Side-chain substitutions in a minibinder against a bacterial YCII-related protein

The site on this bacterial YCII-related domain-containing protein posed a problem of mixed chemistry. Its largely helical surface placed a glutamate and an arginine among alanines and other nonpolar residues, so a binder had to cover hydrocarbon while accommodating charges of both signs. All structures and binding effects described here came from prediction rather than measurement.

The target sequence was: MYILLLTYTAPLEAVDAELEAHKVWVGEHFATGAFVLAGRRVPRSGGFILATGLAREALDRIIAADPFVTAGVAVYDVYEVAPTKAADALKGLLPAD

The starting design, an 80-residue minibinder, was: SKYSEELKALLREFAEEARRGVEEGGSSEELDALVVRIAQRLRKEFGGSDPSFYIELYSRVIPAPSFEELLRVLEEAIAQ

On the binder's second helix, D32 formed a salt bridge with target R61, V35 and V36 lay against the same arginine, and R43 reached target V24, E28 and P67. On its third helix, Y54 and Y58 hydrogen-bonded to target E28, while I62 met target A58 and I62. Each mutant was made from, and compared with, the current lead, meaning the best design up to that point. Substitutions always refer to the binder.

The first mutant was I55→T/Y58→L, and its predicted binding improved greatly. Both positions lay on the third helix. I55 had touched target E28, A31 and T32, and the smaller threonine kept E28 and A31. Leucine at 58 still rested against target E28 but gave up the tyrosine's hydrogen bond to it and the contact with target H29. Less bulk may have let the helix settle more comfortably, although the contacts alone did not explain the gain. This mutant became the current lead.

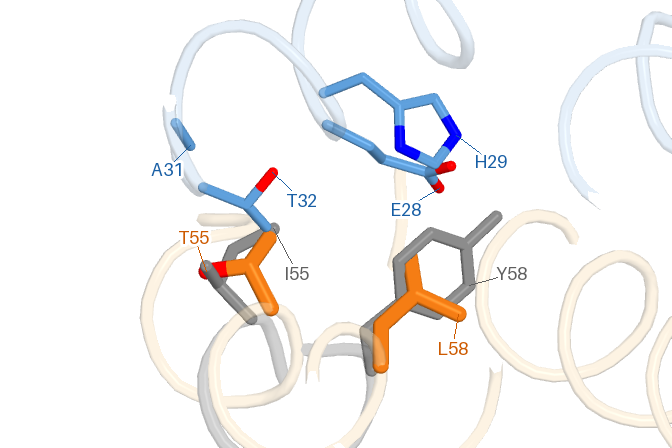
I55→T/Y58→L is shown with old side chains in gray, new ones in orange, and target E28, H29, A31 and T32 in blue. Each close-up shows one of several predicted models, with close polar atoms joined by dashes; the description keeps to bonds found in a majority of the models.

Predicted engagement of the target by V36→L/R43→E waned sharply. In the current lead, these second-helix residues covered much of the site: V36 lay against target R61, A64 and A65, while R43 spanned target V24, W25, E28 and P67 and hydrogen-bonded to the backbone of target A65. The mutant could not be placed reliably. A glutamate near target E28 would plausibly be repelled, and leucine may have crowded the alanines.

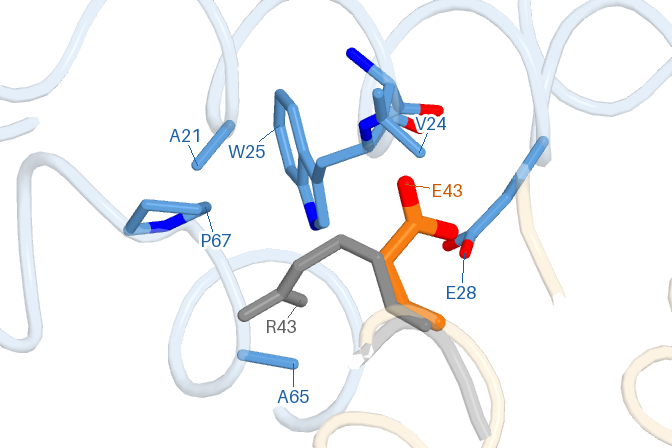
R43→E is overlaid on the earlier design's pose, with target A21, V24, W25, E28, A65 and P67.

With Y54→W/A64→V in place, the binder was predicted to fall far short of the current lead. Y54 had both packed against and hydrogen-bonded to target E28, and the backbone of binder A64, in a loop, had bonded to target R61. No dependable bound arrangement emerged. Tryptophan lacks the tyrosine hydroxyl and valine restricts the backbone more than alanine, so either could have disturbed these bonds.

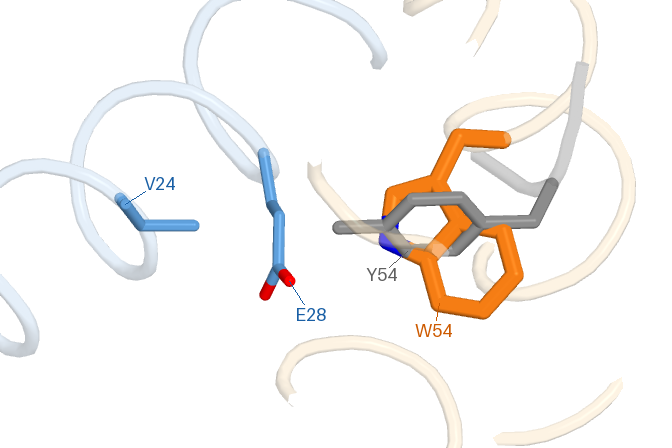
Y54→W is overlaid on the earlier design's pose, with target V24 and E28.

For G26→A/Q40→V, computed binding improved. Binder position 26, in a loop, made no lasting contact with the target before or after, while position 40, on the second helix, touched target A65 as either residue. Valine may have offered that alanine a better nonpolar partner, or the loss of glycine may have steadied the loop. Both substitutions were carried forward.

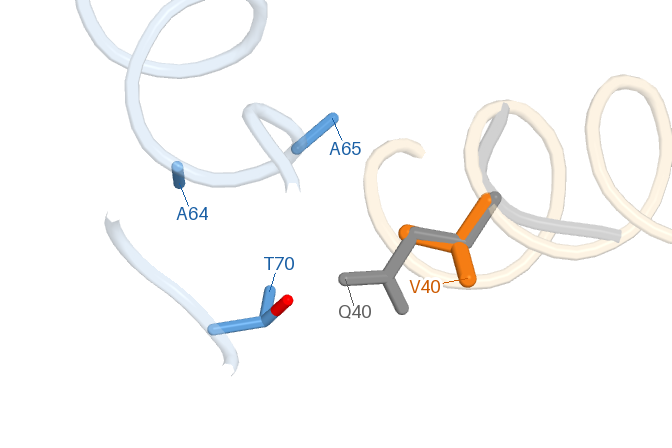
Q40→V is shown with target A64, A65 and T70.

Modelled engagement by V35→I/L58→N weakened greatly. Isoleucine preserved the second helix's contact with target R61, but asparagine only grazed target E28, where leucine had packed. Binder T55 also lost target E28, and binder S59 lost target T32. This pattern suggested that a short polar residue at 58 loosened the third helix, although the isoleucine may have contributed.

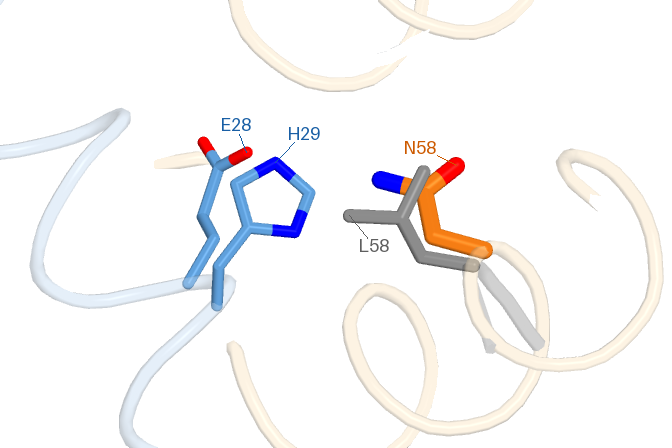
L58→N is shown with target E28 and H29.

Carrying L31→M/V36→A, the binder was expected to bind far less well than the current lead. On the second helix, L31 had only brushed target R61, whereas V36 had fitted against target R61, A64 and A65. The mutant's position on the target was uncertain. Trimming valine to alanine probably left that patch poorly covered, but its effect could not be separated from that of the methionine.

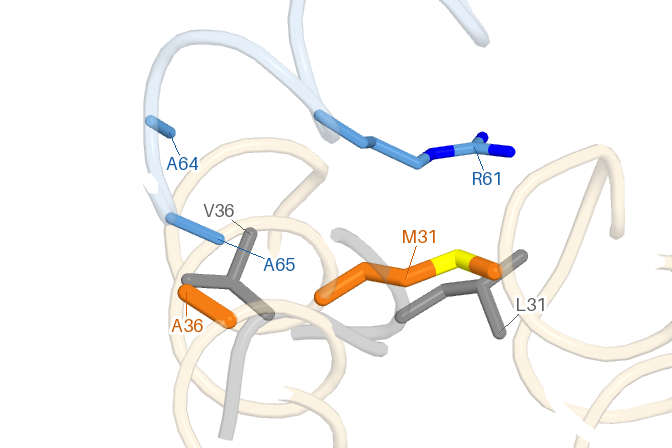
L31→M/V36→A is shown with target R61, A64 and A65.

The next pair was V36→F/Y54→M, and predicted binding worsened greatly. No reliable complex was obtained, leaving only the old contacts as a guide. Phenylalanine may have been too large for the place valine occupied beside target R61, A64 and A65, and methionine could not reproduce the tyrosine's hydrogen bond to target E28.

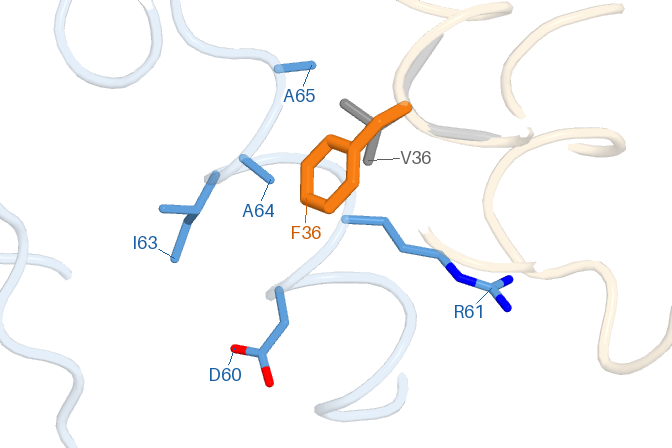
V36→F is overlaid on the earlier design's pose, with target D60, R61, I63, A64 and A65.

Computed engagement by V40→I/L58→M fell steeply. Isoleucine at 40 still touched target A65, but methionine at 58 made no persistent contact where leucine had met target E28, and binder T55 lost that glutamate too. Since both new residues were nonpolar, shape seemed to matter here: a flexible, unbranched methionine may have supported the third helix less well than leucine.

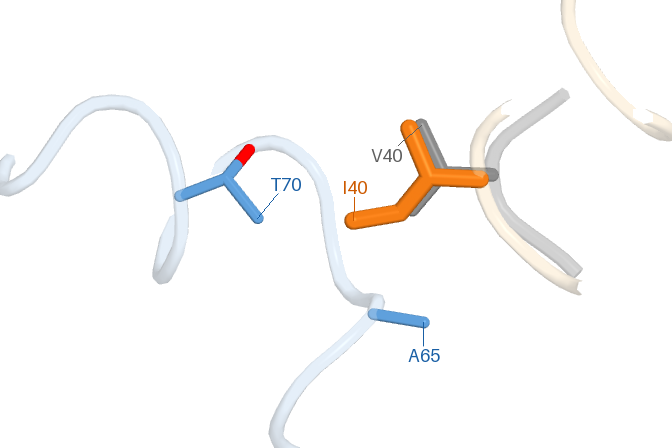
V40→I is shown with target A65 and T70.

With R43→K/L58→Y, the binder was predicted to trail the current lead by a wide margin, and its bound position was unresolved. Lysine kept the positive charge but lacked the flat guanidinium group, which may have helped arginine cover target V24, W25, E28 and P67. Tyrosine restored the starting bulk at 58, beside target E28. Because the starting design had accommodated that ring, it was not in itself incompatible with the site.

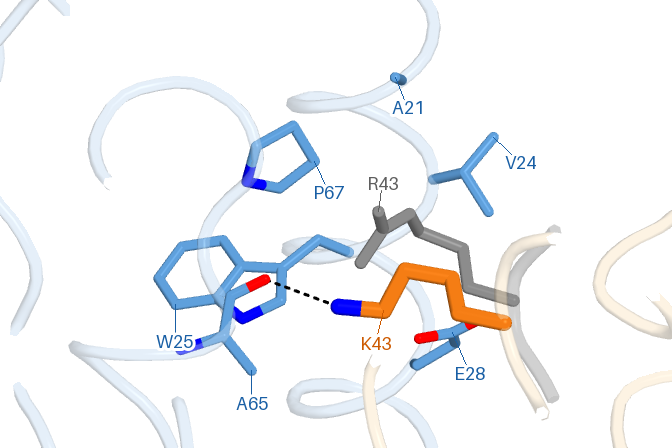
R43→K is shown with target A21, V24, W25, E28, A65 and P67.

In the case of V35→A/Y54→L, modelled binding deteriorated greatly, and no trustworthy placement was found. Alanine offered less surface than valine to target R61, whose long side chain provides hydrocarbon for packing as well as charge. Leucine at 54 removed both the ring and the hydroxyl presented to target E28. Either loss might have accounted for the result.

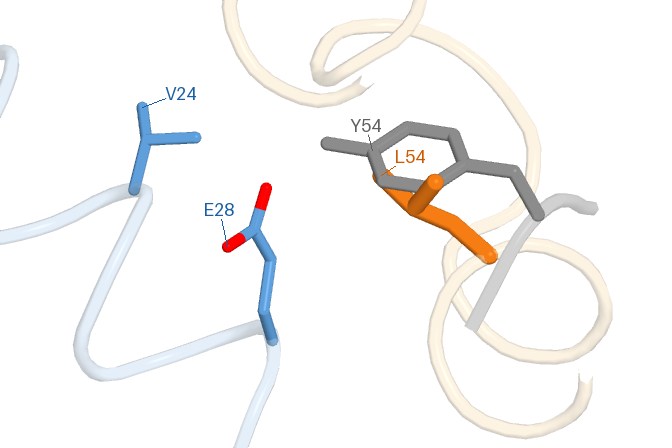
Y54→L is overlaid on the earlier design's pose, with target V24 and E28.

Predicted engagement by R43→K/Y54→F dropped sharply, leaving no well-defined complex. Although conservative, both substitutions altered residues that met target E28. Phenylalanine kept the ring without its hydrogen-bonding hydroxyl, and lysine kept the charge without arginine's breadth. A ring and a positive charge were apparently insufficient, though neither substitution was examined alone.

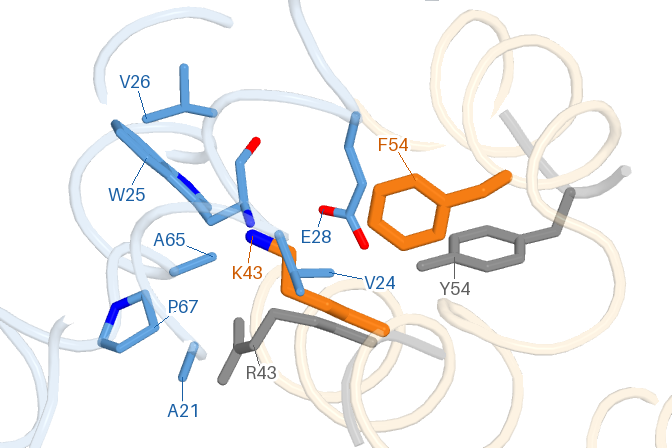
R43→K/Y54→F is overlaid on the earlier design's pose, with target A21, V24, W25, V26, E28, A65 and P67.

With L7→A/A39→L in place, the binder was predicted to outbind the current lead. Position 7, on the first helix, had no sustained target contact in either form. On the second helix, A39 had scarcely reached target A65, whereas leucine packed against it, plausibly filling spare room. The third helix's contacts also shifted: T55 and L58 gained target T32, while T55 lost target E28 and S59 lost target T32. The pair was retained in the new lead.

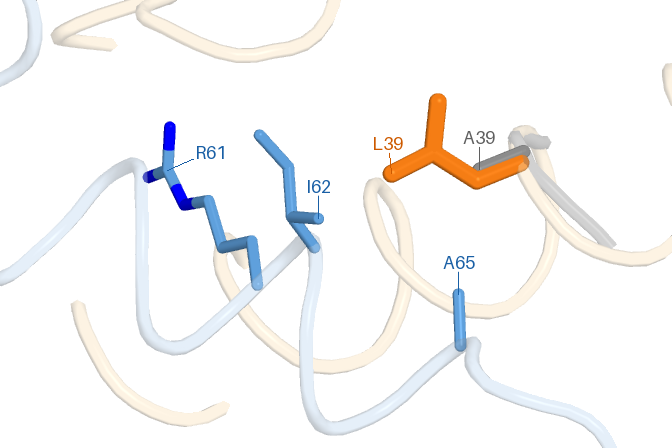
A39→L is shown with target R61, I62 and A65.

For V35→M/L39→I, computed binding was far poorer, and the mutant could not be positioned with confidence. V35 had rested on target R61 and L39 on target A65. Isoleucine matches leucine in size but branches nearer the backbone, which may have spoiled the fit, while methionine may have been too long for position 35.

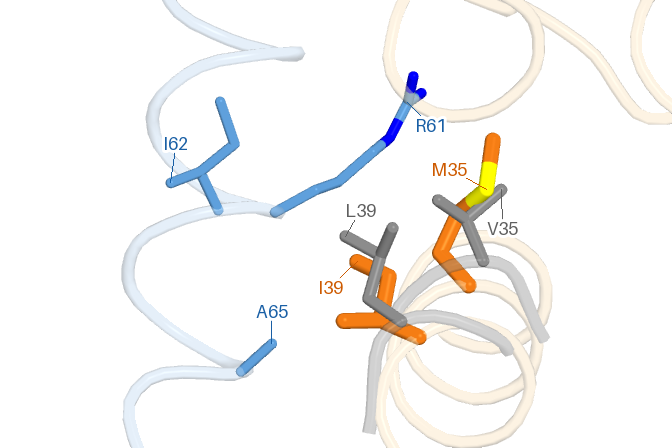
V35→M/L39→I is shown with target R61, I62 and A65.

Modelled engagement by D32→E/I62→A declined greatly. Glutamate kept the salt bridge to target R61 and added packing against it, and binder L39 also gained that arginine. On the third helix, alanine at 62 retained the backbone hydrogen bond to target R61 and the contact with target I62 but no longer reached target A58. The lost nonpolar coverage may have outweighed the additions, or the longer acid may have fitted less well.

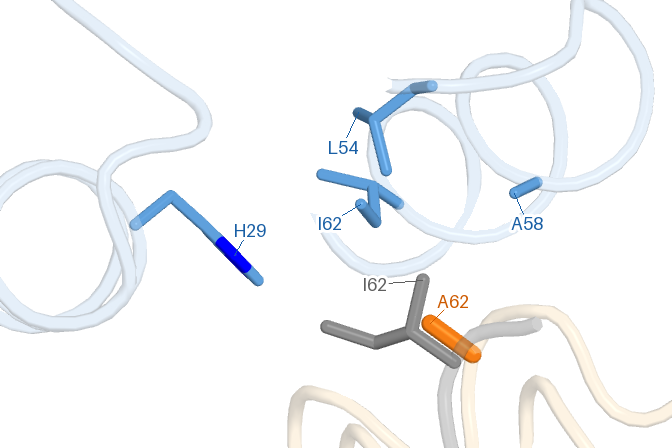
Binder I62→A is shown with target H29, L54, A58 and I62.

Bearing R43→W/L58→N, the binder was expected to bind much more weakly than the current lead, with no settled position on the target. Tryptophan put a rigid, neutral ring where arginine had extended across target V24, W25, E28 and P67. Asparagine replaced the leucine that now touched target E28 and T32. Charge complementarity and packing probably both suffered.

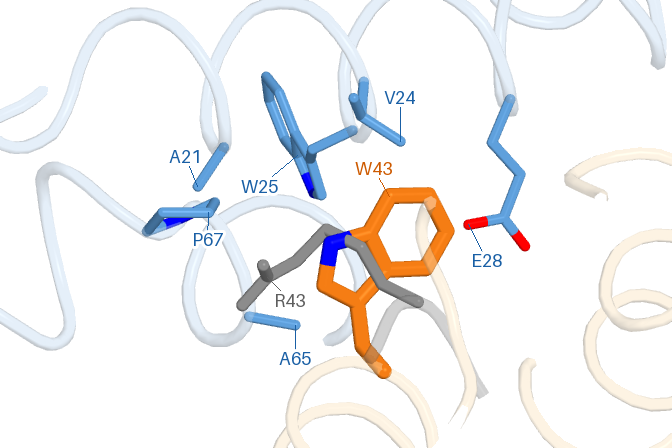
R43→W is shown with target A21, V24, W25, E28, A65 and P67.

Another mutant combined L58→M/A64→R, and its predicted binding worsened severely. Its contacts could not be assigned reliably. Methionine may again have failed to replace leucine against target E28 and T32. Arginine in the binder's loop also brought positive charge to a position whose backbone had bonded to target R61, possibly causing repulsion.

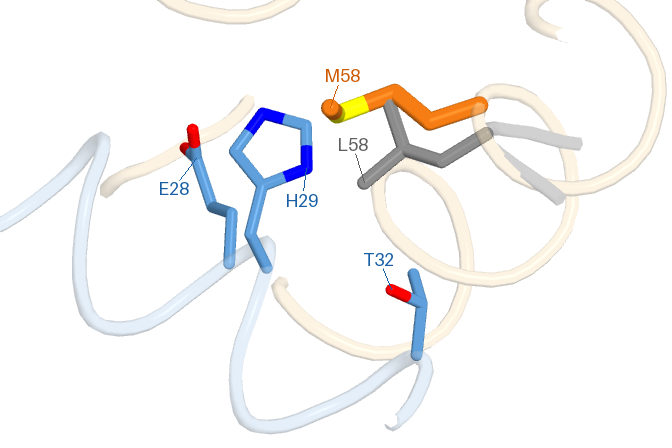
L58→M is shown with target E28, H29 and T32.

Computed engagement by V36→L/I62→T diminished greatly, and no convincing complex was found. Leucine lengthened the side chain facing target R61, A64 and A65, while threonine shortened the one facing target A58 and I62 and gave it a hydroxyl. Crowding at the former patch or poorer nonpolar packing at the latter could have been responsible.

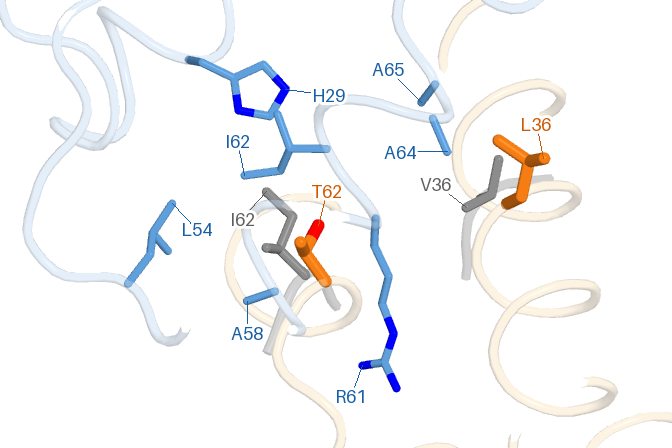
V36→L/I62→T is shown with target H29, L54, A58, R61, I62, A64 and A65.

The best design overall carried L7→A/G26→A/A39→L/Q40→V/I55→T/Y58→L. It was predicted to bind far better than the starting design, and its interface was modelled with confidence.

Its sequence was: SKYSEEAKALLREFAEEARRGVEEGASSEELDALVVRILVRLRKEFGGSDPSFYTELLSRVIPAPSFEELLRVLEEAIAQ

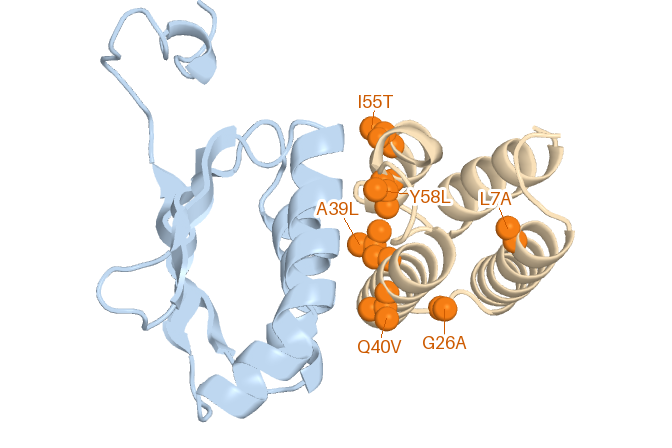
The final complex is shown with the target in pale blue, the binder in pale orange, and side chains that differ from the start as orange spheres.

Because substitutions always came in pairs, preferences at single positions remained inferences. On the binder's second helix, the predictions favored an aspartate at 32 to pair with target R61, compact valines at 35 and 36 against that arginine, and leucine at 39 with valine at 40 over target A65. Arginine at 43 extended the interface across target V24, W25, E28 and P67. On the third helix, they favored tyrosine at 54 to hydrogen-bond with target E28, threonine at 55 and leucine at 58 against target T32, and isoleucine at 62 over target A58 and I62. Binder P51, never varied, touched target G27 and A31, while the backbones of binder I62 and A64 bonded to target R61.

The predictions disfavored mutants that resized binder V35 or V36, replaced R43 or Y54 even with close relatives, shortened I62, or put a polar, flexible or aromatic residue at 58. Overall, they favored keeping the charged and hydrogen-bonding partners at 32, 43 and 54 and surrounding them with closely fitted, mostly aliphatic side chains.